Side-chain changes in a minibinder against a Bradyrhizobium DUF6932 family protein

The site on this DUF6932 family protein from Bradyrhizobium poses a problem of mixed chemistry. Its largely helical surface sets alanines, leucines and aromatic rings among arginines and other charged groups. A binder has to cover the nonpolar parts without burying a charge or stranding a hydrogen-bonding group. All structures and outcomes below are model predictions, and none has been checked by experiment.

The target sequence: MSPYRGSALDVVRVFAFSEGRKSILRGWLLHRKALRAIGFGTGFQWIDGSFVEKGKEPKDIDTMTFLRRPPHARTLHDLGLFWRANRPVLGRAQVKASFHVDFLPLDLDGEDEILVDLTRYYLSLFSHRREDLVWKGMVQVPLDTVAEDDQALALLGPEPTSSDPETGDDQ

The starting 67-residue minibinder: MDEVPPYGYPLFEYDDDDDDDKEALIALRKLIAENEEEFKEAMKYMYKNLDSGKSYEELYKEFKKQQ

The two are predicted to dock like this:
Amino acid sequence: MSPYRGSALDVVRVFAFSEGRKSILRGWLLHRKALRAIGFGTGFQWIDGSFVEKGKEPKDIDTMTFLRRPPHARTLHDLGLFWRANRPVLGRAQVKASFHVDFLPLDLDGEDEILVDLTRYYLSLFSHRREDLVWKGMVQVPLDTVAEDDQALALLGPEPTSSDPETGDDQ
Amino acid sequence: MDEVPPYGYPLFEYDDDDDDDKEALIALRKLIAENEEEFKEAMKYMYKNLDSGKSYEELYKEFKKQQ
């Protein structure tokens, strides 16, 4: 089954039905904003069906994020330096801790066979029930949708009410 | 290897043991929400000082003192 194409606004309108999910979605949108801010303005994400499963209480949102290399990080060497310099936005553990996103990047400017192999591998990590793809659904969301992302953030409202700690940051 | 292959993103998979830069991470998330331009400046500062040997926590504190 091909991914359903949607915007971040579509995702928020459908899945922001609990305070826990609102917290995760706000982190997701802020991480998308950070990705754009460091130079990833083109690309897209696949949102895993596990976040969208009713009856679950997820602690993060699983994303496979397909990225193009920024102009100043075109070689593999420069990309590696860029990645280390921007680990607060690009490190899997760091992003999960601060944004509530399980961030699995894929390099659209890399070797085709690696992209294919890694895509298959990441899909296998997200669902041991991938054979049941029809019921799960997968959402594809572009990265460059600044206006829709801003609308989605506005719909979620500001960070939790002024006295709330961010104890919803999961580990 | 049945883990994420190092060939495609080898530099992205090595962790320095779950970095204890937690306060800088929280602050950077707050900064991207509140002041994108300052966030960009903070990330530029970290990139410029990548080879300093300092942690992200130390670099963030230095950046803040210059504000």

The binder begins with a long loop rich in acidic residues, followed by three helices. Each trial changes the baseline, meaning the best design so far, and is compared with it.

Trial 1. In simulations of the complex, the E3D and F39N variant is predicted to bind far less favorably than the baseline. Binder E3 only grazes target Y121, whereas F39, in helix 2, covers target A34, A37 and V89. The variant has no reliable pose, so its contacts are unknown. Putting a small polar amide over that nonpolar patch is the likelier problem, though the two changes are not separated. The starting design remains the baseline.

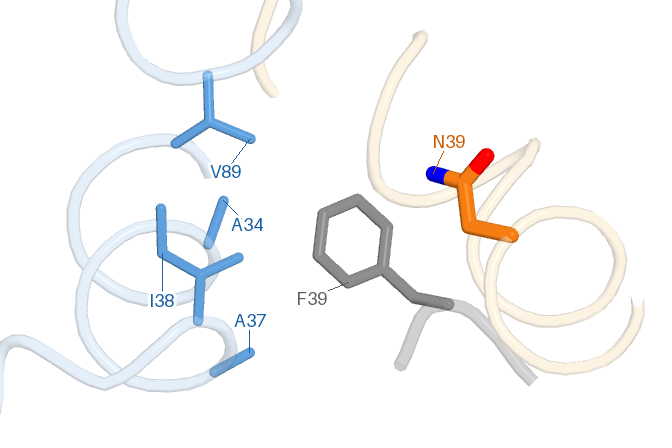
F39N with the variant laid onto the earlier pose, showing the old side chain in gray, the new one in orange and target A34, A37, I38 and V89 in blue. Here and below, any dashes link polar atoms that lie close in one sampled model; the description keeps to bonds found in a majority of the models.

Trial 2. In the M43Q variant, predicted recognition of the target is poorer. The methionine in helix 2 lies against target I38, N86 and P88. Glutamine trades that packing for hydrogen bonds to target N86 and the backbone of A85. Polar groups must shed water to form such bonds, which may be why they fail to repay the lost nonpolar contact. M43 stays.

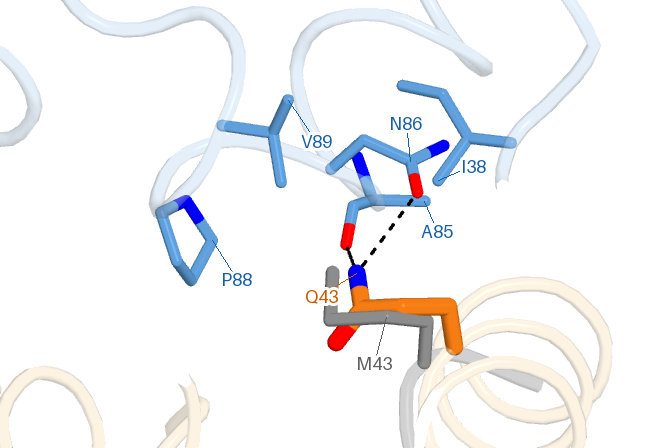
M43Q among target I38, A85, N86, P88 and V89.

Trial 3. With D2F, computed binding comes out about equal to the baseline. The aspartate near the binder's N-terminus just brushes target Y121, and phenylalanine finds no lasting partner. Binder P10 and L11 pick up target L76 and P105, with no net benefit. A large hydrophobic group presumably needs a surface to rest on before it can help. The change is not kept.

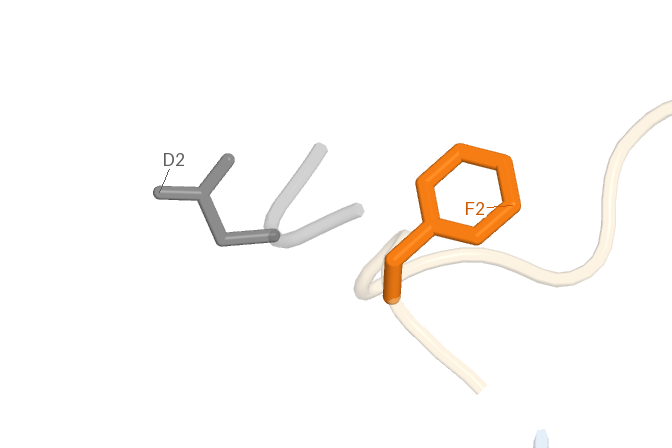
D2F, with the old binder laid onto the new pose and no target residue near enough to draw.

Trial 4. For E36R, predicted affinity is greatly diminished versus the baseline. Binder E36, in helix 2, rests against target K33, and with arginine the model cannot place the binder with confidence. A positive group next to a lysine could be repelled, but this trial cannot tell that apart from simply losing the glutamate. E36 stays.

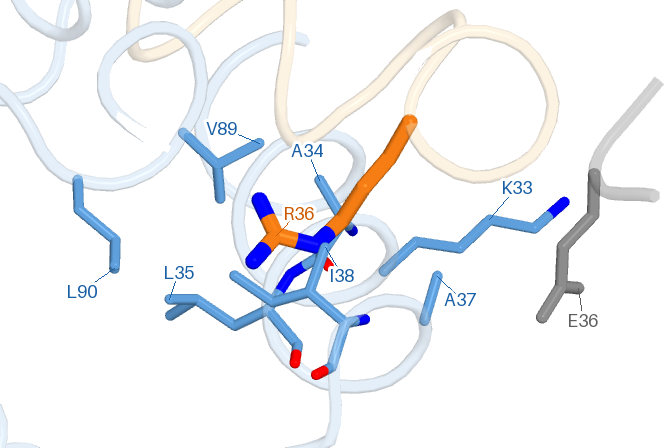
E36R near target K33, A34 and A37, with the variant laid onto the earlier pose.

Trial 5. In simulations, the E13L variant is expected to bind much less favorably than the baseline. Binder E13, in the long loop, hardly reaches target Y122, and leucine holds no contact, yet the pose shifts. Binder L25 and L28 leave target P88, L25 also leaves Q94, and binder I32, E36 and F39 now meet target L76. Displacing helix 1 probably accounts for the predicted loss, although the local contacts do not explain why it moves. The change is dropped.

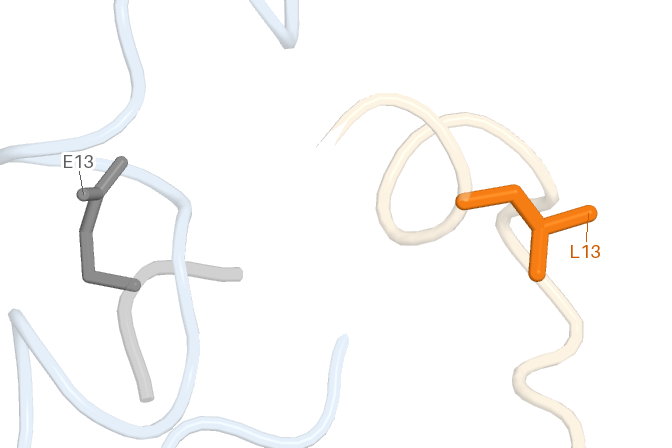
E13L, with the old binder laid onto the new pose and no target residue within drawing range.

Trial 6. In the D15L and A33Q variant, modelled recognition is far poorer. Binder D15 skims target A93 and Q94, while leucine settles against target R87 and G91. Position 33 in helix 1 touches target L30 as either alanine or glutamine. Elsewhere, binder D21 gains a salt bridge to target R87 and binder Y7 loses target I114. These contacts do not explain so large a drop, and neither change can be singled out. Both are discarded.

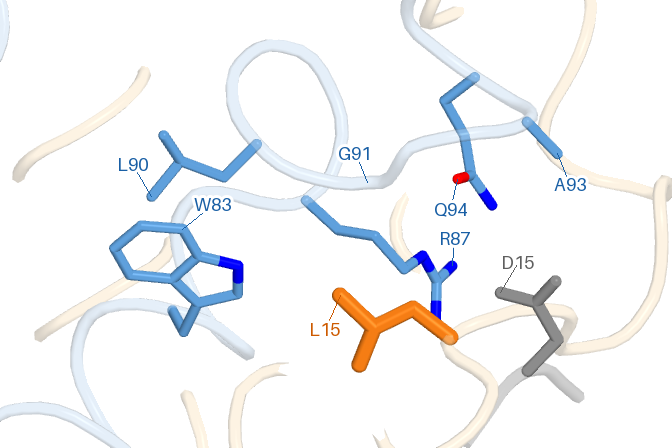
D15L beside target W83, R87, G91, A93 and Q94.

Trial 7. With E36A, predicted binding comes out far weaker than for the baseline. Alanine removes the carboxylate and most of the side chain that meets target K33, and no dependable pose emerges. Since it brings neither bulk nor positive charge, repulsion alone cannot account for both results at this position. The glutamate itself seems to matter, perhaps through both reach and charge, and it stays.

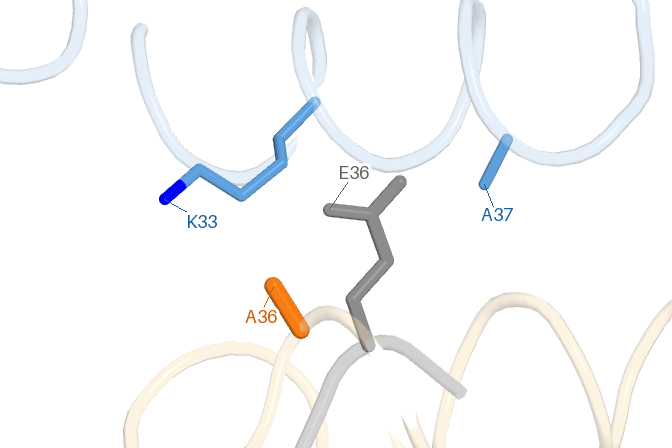
E36A next to target K33 and A37.

Trial 8. For D17V, predicted affinity is improved over the baseline. The loop aspartate has no persistent contact, whereas valine sits against target A93. The pose shifts, and binder D51 gains a salt bridge to target R84. A compact nonpolar group suits an alanine surface and may help anchor the loop, though the new pose could supply part of the gain. D17V enters the baseline.

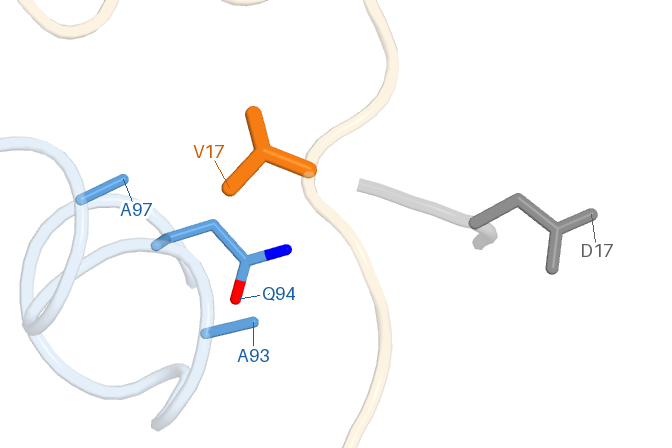
D17V near target A93, Q94 and A97, with the old binder laid onto the new pose.

Trial 9. In simulations, the L11M and L50V variant is predicted to bind more favorably than the baseline. In the baseline pose, binder L11 only grazes target Y122, while the flexible methionine reaches target W83. In the loop after helix 2, L50 touches target L81, R84 and A85. Valine gives up L81 but adds a backbone hydrogen bond to R84. The pose shifts again, bringing binder Y9, V17 and Y47 against target L76, Q94 and H72, respectively. The credit cannot be divided, and both changes are carried forward.

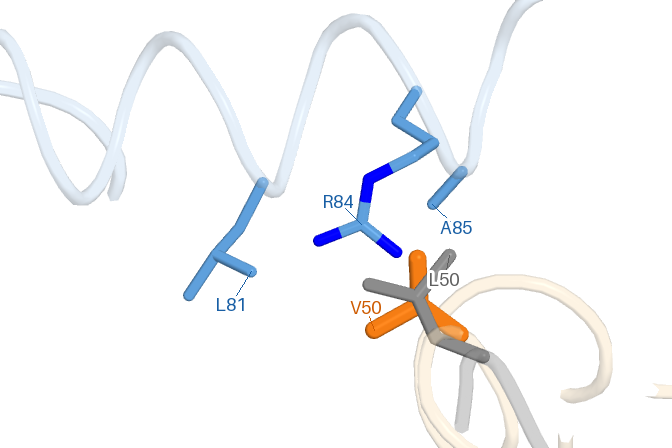
L50V against target L81, R84 and A85.

Trial 10. In the D15G and E57N variant, predicted recognition is intact. Binder D15 lightly touches target R87, A93 and Q94, and glycine still skims the last two. Position 57, in helix 3, has no regular partner in either form. Binder P5 gains target L118, while V50 loses its backbone hydrogen bond. Neither acidic side chain appears essential, and the baseline is unchanged.

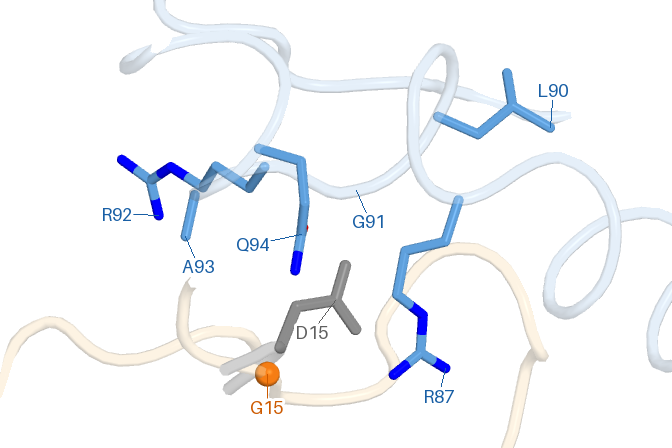
D15G near target R87, G91, A93 and Q94.

Trial 11. With V17T and I32F, computed binding comes out much weaker than for the baseline. Threonine swaps a valine methyl for a hydroxyl, losing target A93 and keeping only a faint touch on Q94. In helix 1, I32 fits against target K33, A34 and F99, whereas phenylalanine exchanges F99 for L30. Binder D16 also loses its backbone hydrogen bond to target Q94, although binder E36 forms a salt bridge with target K33. Added polarity at 17, added bulk at 32, or both could be responsible. Neither is kept.

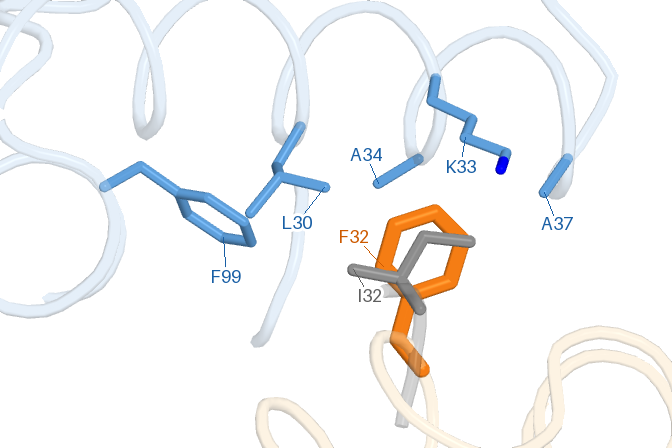
I32F among target L30, K33, A34, A37 and F99.

Trial 12. For M43I, predicted affinity is sharply diminished versus the baseline. Isoleucine keeps target I38 but loses N86 and P88, and binder Y47 comes away from target L81. Taken with the glutamine result, this suggests that the position needs both nonpolar character and a long, unbranched shape. Glutamine is similar in shape but polar, and isoleucine is nonpolar but shorter and branched. M43 stays.

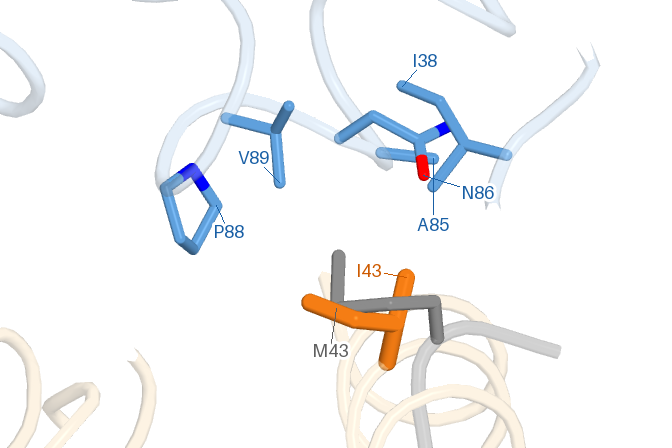
M43I surrounded by target I38, A85, N86, P88 and V89.

Trial 13. In simulations, the D51E variant is expected to bind about as favorably as the baseline. The loop aspartate forms a salt bridge with target R84, while the longer glutamate lies against target L81 instead. Binder V50 loses its backbone hydrogen bond too. Both polar links therefore look dispensable, perhaps because water competes for them or the new contact compensates. The baseline keeps D51.

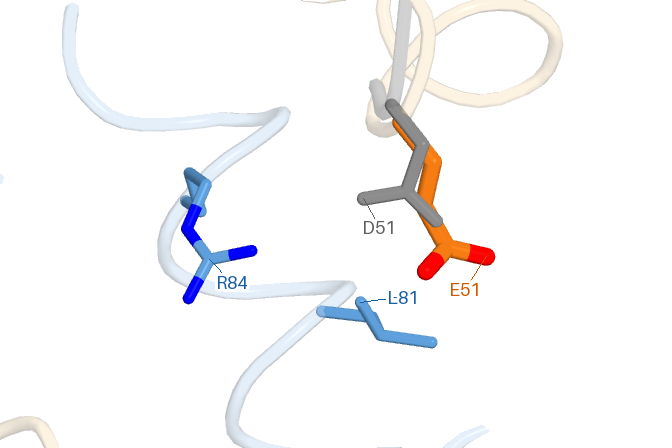
D51E beside target L81 and R84.

Trial 14. In the E3P variant, modelled recognition is about the same as before. Binder E3 has no stable contact, while proline rests against target L118 and Y121. Binder E13 also gains a salt bridge to target R87, and V50 loses its backbone hydrogen bond. As in trial 3, new contacts along the N-terminal loop bring no net gain, possibly because ordering a flexible tail has its own cost. The change is not adopted.

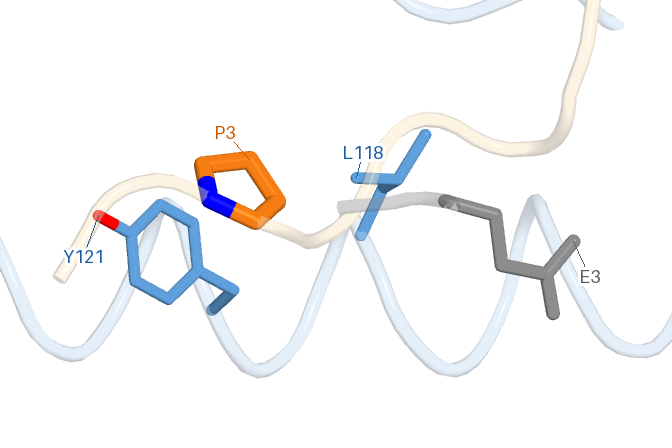
E3P by target L118 and Y121, with the old binder laid onto the new pose.

Trial 15. With I32Y and V50L, predicted binding comes out far weaker than for the baseline. I32 normally meets target K33, A34 and F99, and V50 meets target R84 and A85, but the variant yields no trustworthy pose. Leucine at 50 was tolerated in earlier baselines, so crowding by tyrosine is the stronger suspect. That would fit trial 11, although neither aromatic change is tested alone. The baseline stands.

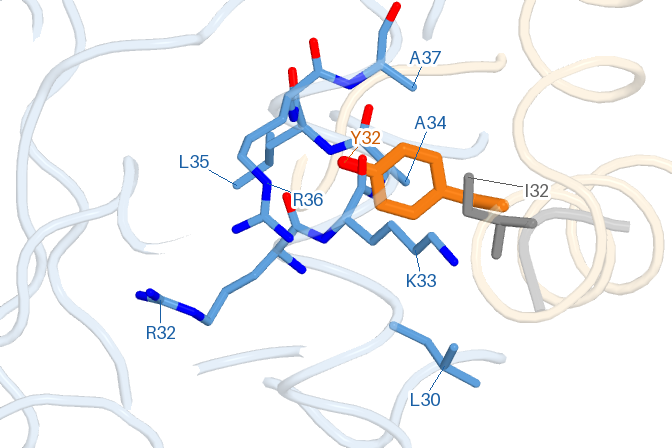
I32Y near target L30, K33, A34 and A37, with the variant laid onto the earlier pose.

Trial 16. For F12Y with D51E, predicted affinity is retained from the baseline. Either ring at loop position 12 contacts target L118. E51 repeats trial 13, trading the salt bridge with target R84 for contact with L81, and the V50 hydrogen bond again disappears. Since D51E alone is neutral, the extra hydroxyl seems to be tolerated without helping. Neither change is carried forward.

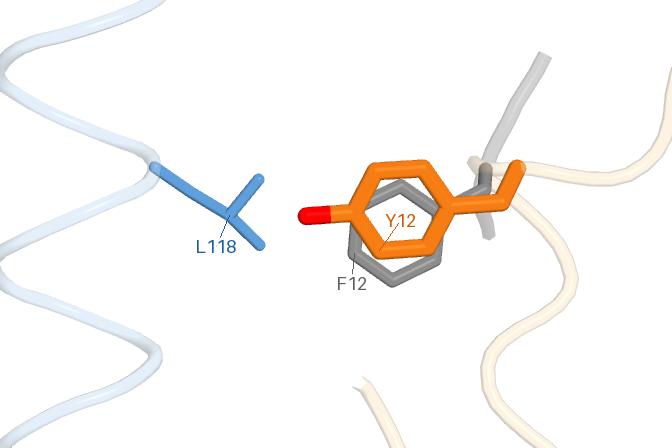
F12Y alongside target L118.

Trial 17. In simulations, the E13D and R29M variant is predicted to bind far less favorably than the baseline. Position 13 has no lasting contact with either acid. Binder R29, in helix 1, lies along target L30 and F99, hydrogen bonds to the backbone of target S98 and forms a salt bridge with target E159. Methionine touches S98 and F99 but can make neither polar link. That loss is the natural explanation, yet trial 5 shows that position 13 can matter without much direct contact. Both changes are dropped.

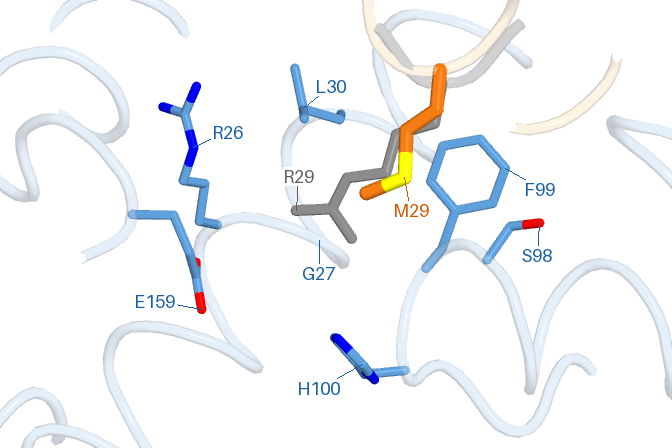
R29M among target L30, S98, F99, H100 and E159.

The best design overall is the one from trial 9, carrying L11M, D17V and L50V. It is predicted to bind better than the start, and its interface is modelled with confidence.

The final sequence: MDEVPPYGYPMFEYDDVDDDDKEALIALRKLIAENEEEFKEAMKYMYKNVDSGKSYEELYKEFKKQQ

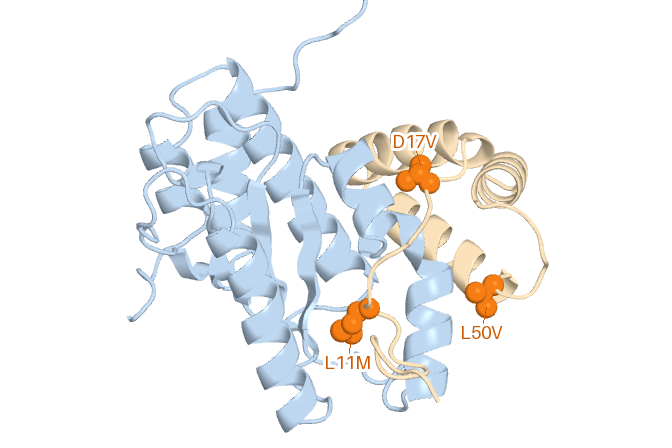
The whole final complex, with the target in pale blue, the binder in pale orange and side chains that differ from the start as orange spheres.

Against this target, the predictions favor a closely fitted nonpolar core with charged residues beside it. The clearest preferences are a long, unbranched methionine at binder position 43 for target I38, N86 and P88, a glutamate at 36 for target K33, and a small nonpolar residue at 17 for target A93. Paired changes give less certain support to phenylalanine at 39 over target A34 and A37, isoleucine at 32 against target K33, A34 and F99, and arginine at 29 for target S98 and E159. Methionine at 11 by target W83 and valine at 50 by target R84 and A85 are favored as a pair. Binder L25, L28, Y47 and Y56 also cover the target stretch from L81 to Q94, but their preferences are untested.

The predictions argue against polar or branched replacements at 43, arginine or alanine at 36, leucine at 13 and, more tentatively, aromatic rings at 32. The changes tried at 2, 3, 12, 51 and 57 make little difference. An extra contact or hydrogen bond does not guarantee better predicted binding, so each should be weighed against the packing it displaces and the pose it leaves behind.